The target was the mobilisation protein MobC from Bacteroidota.

Target sequence: MEKTEENRNKWLHIRLTTTESELIRRKVQRTTCRKISDYARKIILSEPITVNYRNESLDLLMSTLIELRRELSAIGNNFNQAVKRLQTLSQISEYSSWLTEYEQDKKAVLKMIETIQLEISKAAKTWLQ

Starting minibinder: MSLKEAAEIIAKASKKIYRDLKKFDKSSSKDDMIKSLKKIAKNLKKLKKGLKEAIKNLRKELS

Folding the sequences together gives this model.
Amino acid sequence: MEKTEENRNKWLHIRLTTTESELIRRKVQRTTCRKISDYARKIILSEPITVNYRNESLDLLMSTLIELRRELSAIGNNFNQAVKRLQTLSQISEYSSWLTEYEQDKKAVLKMIETIQLEISKAAKTWLQ
Amino acid sequence: MSLKEAAEIIAKASKKIYRDLKKFDKSSSKDDMIKSLKKIAKNLKKLKKGLKEAIKNLRKELS
């Protein structure tokens, strides 16, 4: 059996909504495929497709760190307010309420630090090499 | 600032926060409690600064 090299000279036309077109473009961008047609052909023929795991992993890590920074700002404000309230407390009933809120803020800080250290360790292993 | 330097700032600030939380738990006076809380707030700000620098470094990797 003899196989000859053939040019790709046949077309497949598929109508897409705007939403479908945008979805396919996003899927192609996650791969090493340069053209939408290359991606589509590989999907249809059940051929393997290479994805850009490094870029997707970096996006997720960066998104996580940005959210952690936002939460850290809120916790920092809570501690500043805790200082101000503690400075003005004069009744024993107010100390009990203050301690309850402090314990919640302390728990949140400890959890936040643990998460940040974990995410930074991931970044160090992946990107400092 | 490098990602390694940012990670060192984060680790140092975290260690100080753990230390000052322990000091708060052992405080016997309102003044010592306030002192510990102010140090914690200061190091939370340093932690946020270190995280900002880490994000900046990761953005360079994506560009």

All structures and binding effects described here are computational predictions and remain to be tested in the laboratory.

The first trial introduced L44->Q in the binder's second helix, where the leucine lay against target F79 and V109. The mutation was predicted to be damaging, and the starting design remained the incumbent. Glutamine left both partners for target L72 and G76, hydrogen-bonding to the L72 backbone. That bond probably did not repay the loss of hydrophobic packing.

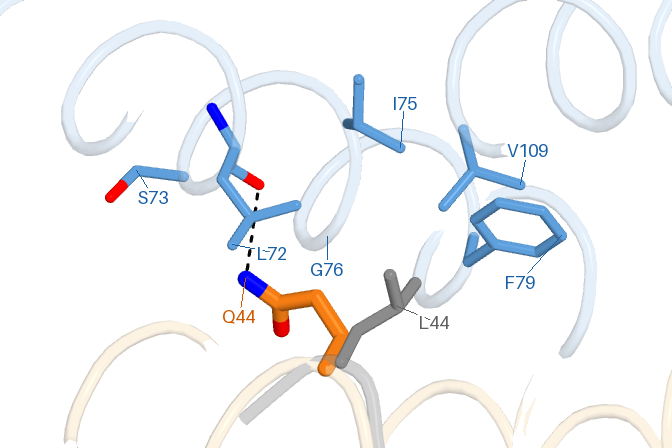
Binder L44->Q near target L72, G76, F79 and V109, with the old side chain gray, the new one orange and target residues blue. Here and below, any dashes link polar atoms that lie close in one sampled model; the discussion ignores those that don't recur across predictions.

Trial 2 combined L51->Y and E61->D. Binder L51 sat among target L65, L68, R69 and I116, whereas E61 only grazed target R54 and L58. A large predicted loss followed, and the incumbent stood. The variant could not be placed reliably on the target. Tyrosine may have been too bulky for the leucine's site, although its effect was not isolated.

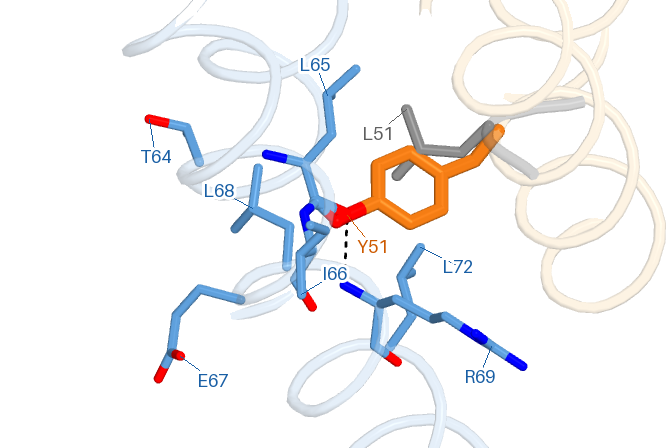
Binder L51->Y with target L65, L68, R69 and L72.

Trial 3 made K4->M, L47->I and L62->I. On the target, the lysine brushed L128, the first leucine met L72 and I116, and the second met L58, D59 and M62. The set was predicted to be severely damaging and was discarded. No dependable binding geometry emerged to explain why, though isoleucine branches closer to the backbone than leucine and can fit a helical interface differently.

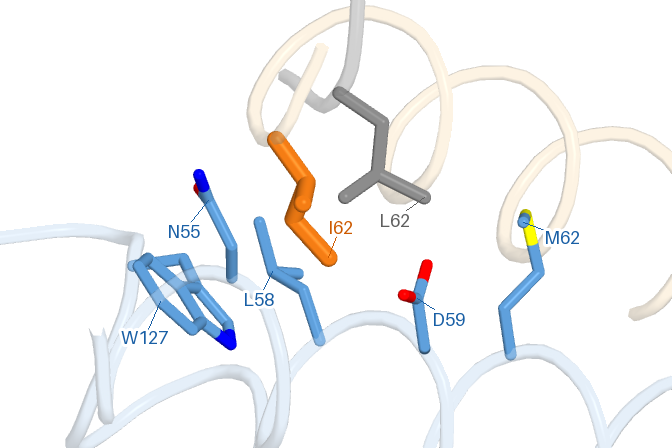
Binder L62->I, overlaid on the earlier pose, with target L58, D59 and M62.

Trial 4 tested S14->I in the binder's first helix, where serine made only marginal contact with target I113 and Q117. This was predicted to be advantageous, and the variant became the incumbent. Isoleucine rested firmly against both residues, suggesting that the larger, nonpolar side chain filled space that serine had left open.

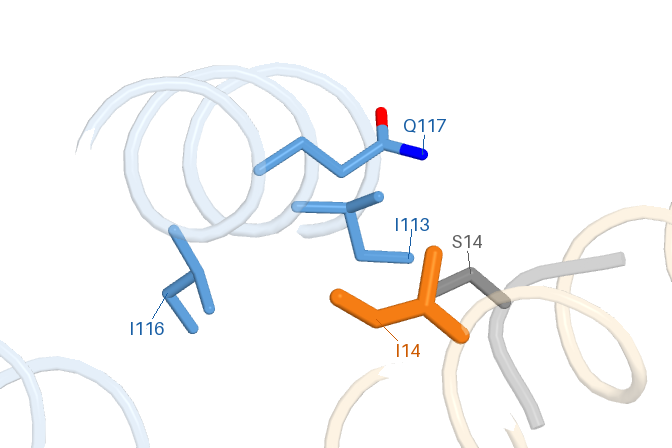
Binder S14->I beside target I113, I116 and Q117.

In trial 5, the mutations were I17->V, L51->M and L62->M. The original residues contacted, respectively, target I113; target L68, R69 and I116; and target N55, L58, D59 and M62. Together they were predicted to be tolerated, without displacing the incumbent. Valine kept I113, the methionine at 51 added target L65, and the one at 62 gave up target N55. These conservative exchanges apparently preserved most of the hydrophobic surface.

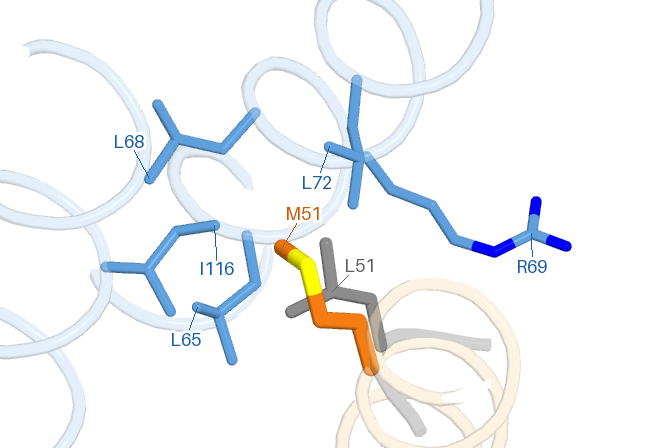
Binder L51->M among target L65, L68, R69 and I116.

Trial 6 brought together A7->V, L47->F and S63->N. Binder A7 lightly touched target I120 and L128, L47 leaned on target L72 and I116, and the terminal S63 had no lasting partner. Predicted binding was essentially unchanged, so the incumbent was retained. Valine engaged target I120, phenylalanine kept the leucine's partners, and asparagine stayed free. Position 47 thus seemed to have room for an aromatic ring.

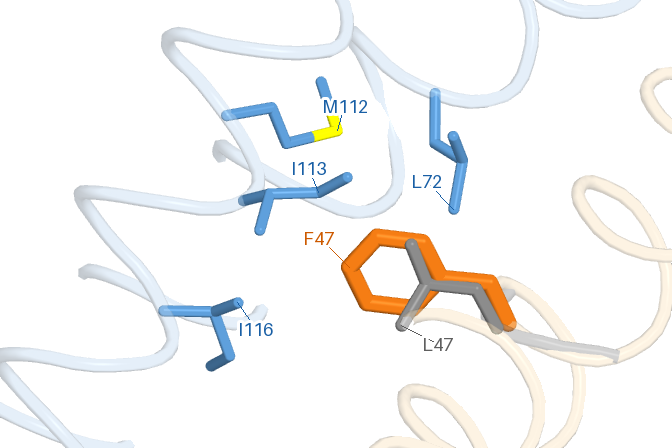
Binder L47->F with target L72 and I116.

Trial 7 paired L51->Y with K52->S. The leucine contacted target L68, R69 and I116, and the lysine lay against R69, close to its like charge. The result was a large predicted loss, and neither mutation was kept. Tyrosine retained the leucine's partners and reached target L65, while serine scarcely met R69. However, the binder shifted, separating its L44 from target V109 and breaking the salt bridge between its E61 and target R54. Together with trial 2, this suggested that tyrosine at 51 disturbed the seating of the helix.

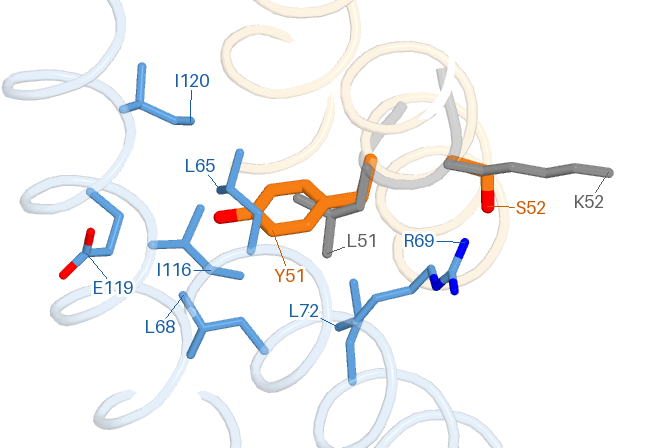
Binder L51->Y and K52->S near target L65, L68, R69 and I116.

Trial 8 comprised D25->N, L47->K and I55->L. Binder D25 formed a salt bridge with target K106, L47 adjoined target L72 and I116, and I55 nestled against target L65, I66 and R69. The combination was predicted to be highly damaging, leaving the incumbent in place. Its position on the target was uncertain. Neutralizing the aspartate and putting a charge at a hydrophobic site were both plausible causes.

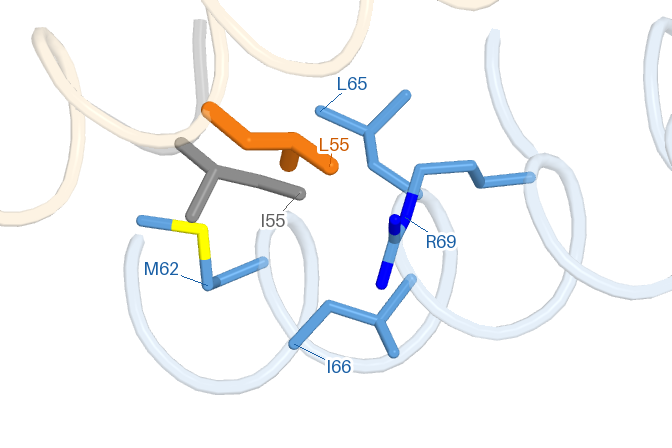
Binder I55->L with target M62, L65, I66 and R69.

Trial 9 applied F24->W and I55->N. The phenylalanine lay against target W98 and Y102, and the isoleucine against target L65, I66 and R69. A predicted loss ruled the pair out. Tryptophan added target L86 and a hydrogen bond to Y102. Asparagine hydrogen-bonded to target R69 and the backbone of target M62, but lost I66. The new bonds may not have offset the cost of burying a polar amide, though the tryptophan could also have contributed.

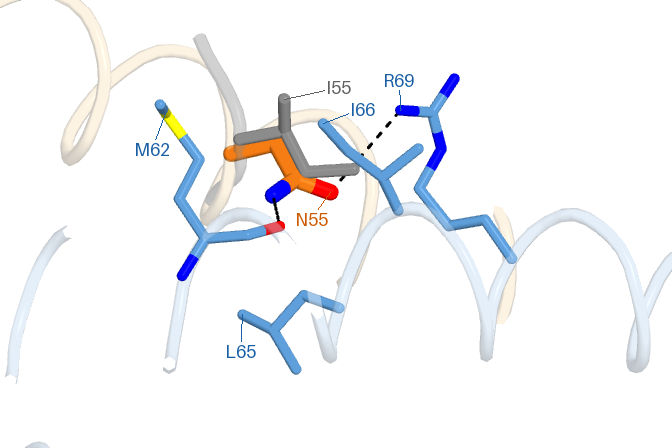
Binder I55->N beside target M62, L65, I66 and R69.

In trial 10, L21->F accompanied E61->L. Binder L21 touched target K106 and L110, while E61 formed a salt bridge with target R54 and contacted target L58. The pair gave a predicted gain and was carried forward. Phenylalanine kept the earlier contacts and extended to target F79, Y102 and V109, whereas the new leucine lost the salt bridge and only skimmed target L58. Fuller occupation of an aromatic and aliphatic patch was the likelier explanation, but neither mutation was tested alone.

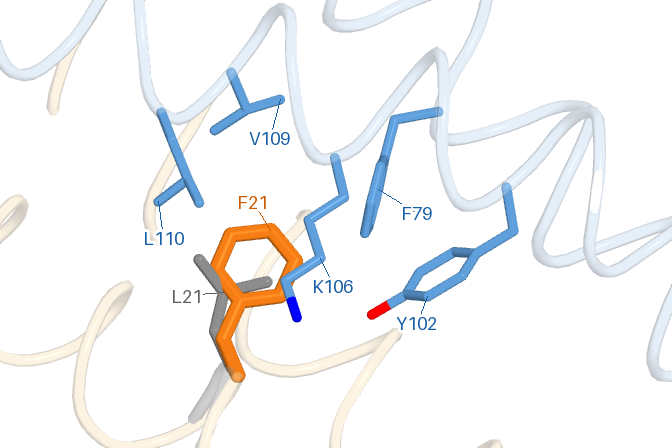
Binder L21->F among target F79, Y102, K106, V109 and L110.

Trial 11 introduced K38->I, L51->R and L62->V. On the target, the lysine grazed V83 and Q87, the first leucine met R69 and I116, and the second met N55, L58, D59 and M62. This variant was predicted to be strongly damaging and was set aside. Isoleucine found no stable partner, arginine lay against target M112 and I116, and valine against target L58 and A123. Binder I17 and L47 also lost contacts. A long, positive side chain may have been ill suited to a largely nonpolar site bordered by target R69.

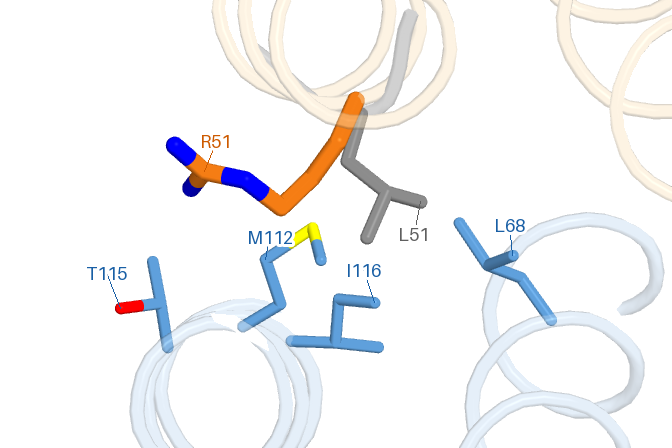
Binder L51->R, with the old binder overlaid on the new pose, near target M112 and I116.

Trial 12 joined A11->L, L37->G and K52->S. Binder A11 had no persistent target contact, L37 sat among target F79, V83, W98 and Y102, and K52 still abutted target R69. The combination was predicted to be advantageous and became the incumbent. The new leucine reached target Q117 and I120, and serine hydrogen-bonded to R69, while glycine gave up nearly all the packing at 37. Binder F24 gained target L86, and D25 gained a hydrogen bond to target Y102. Added hydrophobic contact and relief of charge repulsion may have outweighed the lost side chain, but the contributions were not separated.

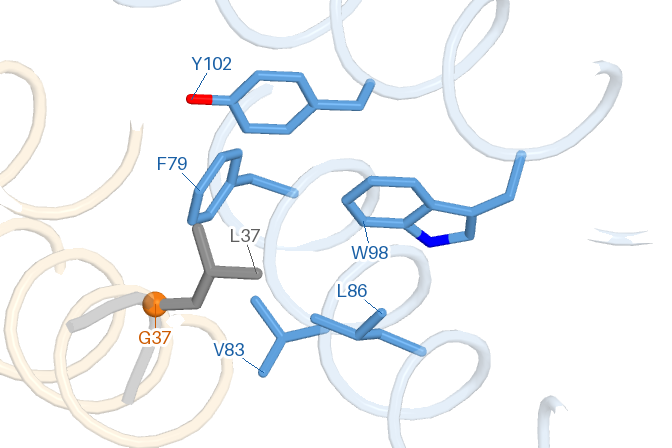
Binder L37->G near target F79, V83, W98 and Y102.

Trial 13 examined F24->L, replacing a ring that contacted target L86, W98 and Y102. The mutation was predicted to be tolerated, and the incumbent was unchanged. Leucine held only Y102, so the contacts did not explain why the effect was so small.

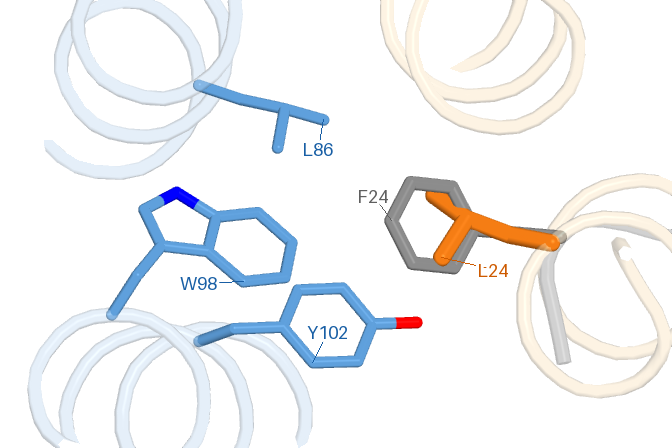
Binder F24->L with target L86, W98 and Y102.

Trial 14 coupled Y18->R with A41->G. The tyrosine covered target L110 and I113, and the alanine lay at the fringe of target F79 and N80. A large predicted loss kept the incumbent in place. The binder adopted a different pose, with arginine forming salt bridges to target E67 and E71 and glycine brushing target W98. Those ion pairs apparently could not replace the original interface.

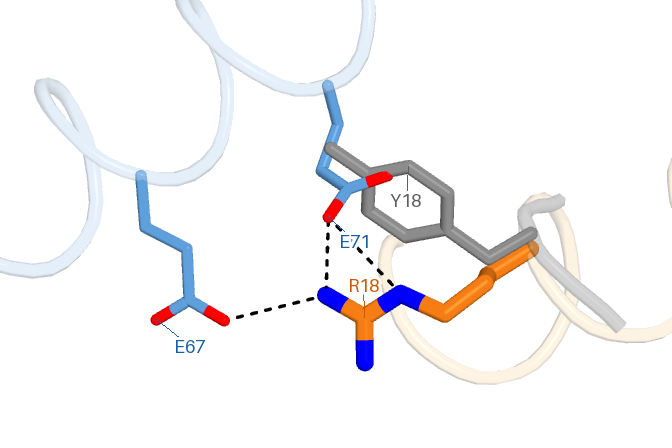
Binder Y18->R, with the old binder overlaid on the new pose, beside target E67 and E71.

Trial 15 made Y18->R alone, again removing the ring from target L110 and I113. It too was predicted to be severely damaging and was not retained. The pose again changed, and arginine paired with the same target glutamates. This mutation was therefore sufficient for a large predicted loss, probably because it exchanged a hydrophobic anchor for a charge better satisfied elsewhere.

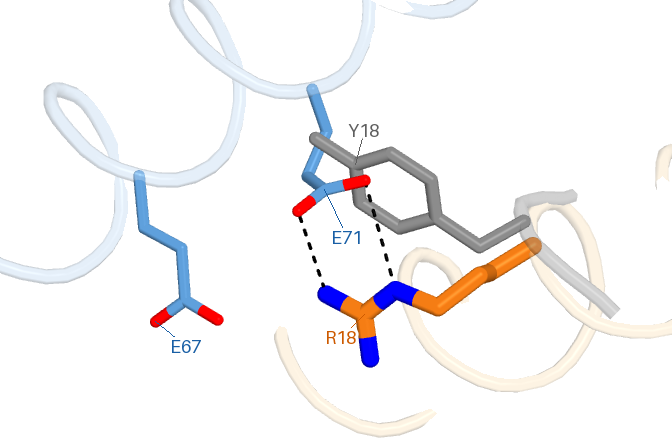
Binder Y18->R alone, with the old binder overlaid on the new pose, near target E67 and E71.

Trial 16 tested L58->I, at a binder position contacting target L58, L61 and M62. The predicted effect was neutral, and the incumbent stayed. Isoleucine kept the same partners, suggesting that either branched shape suited this patch.

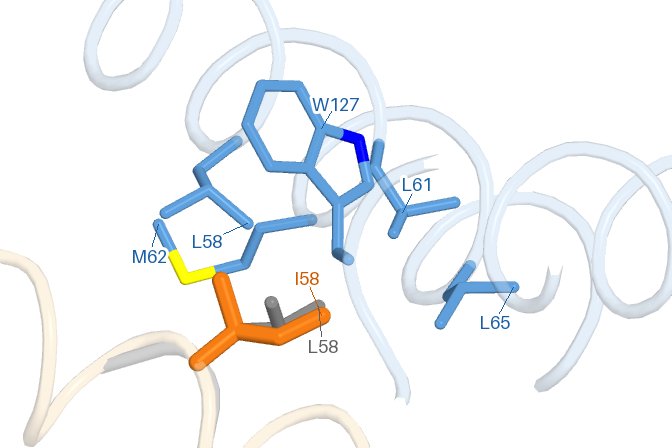
Binder L58->I with target L58, L61 and M62.

The best design overall came from trial 12 and carried A11->L, S14->I, L21->F, L37->G, K52->S and E61->L. Its interface was modelled with confidence and represented a large predicted gain over the start.

Final minibinder: MSLKEAAEIILKAIKKIYRDFKKFDKSSSKDDMIKSGKKIAKNLKKLKKGLSEAIKNLRKLLS

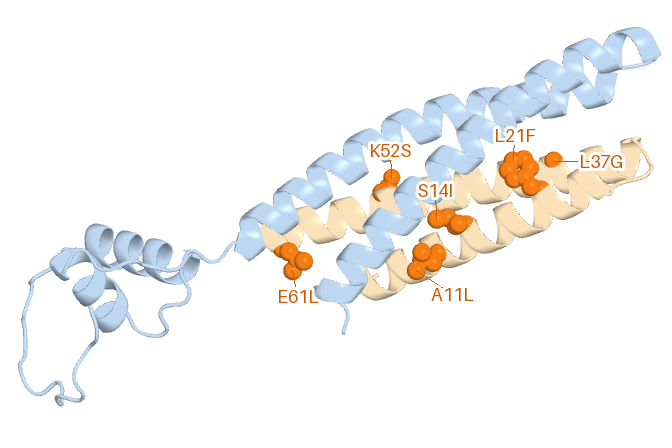
The final complex, with the target pale blue, the binder pale orange and side chains differing from the start as orange spheres.

The predictions favored a long hydrophobic face spanning both binder helices. On the first, they favored aliphatic side chains at 11 and 14 against target I113, Q117 and I120, tyrosine at 18 over target L110 and I113, and phenylalanine at 21 toward target F79, Y102 and V109. Position 24 accepted phenylalanine or leucine. On the second, nonpolar residues at 44, 47, 51, 55, 58 and 62 lined the target surface from L58 to F79, with leucine or methionine suiting 51. Polar residues complemented this face: binder D25 paired with target K106, K30 with the target backbone at L86, Q87 and L89, K48 with target S73, and S52 with target R69.

The predictions disfavored arginine at 18 and glutamine at 44 and, on the weaker evidence of combined mutations, tyrosine or arginine at 51, lysine at 47 and asparagine at 55. New hydrogen bonds or salt bridges did not rescue variants that put polar side chains at these hydrophobic positions.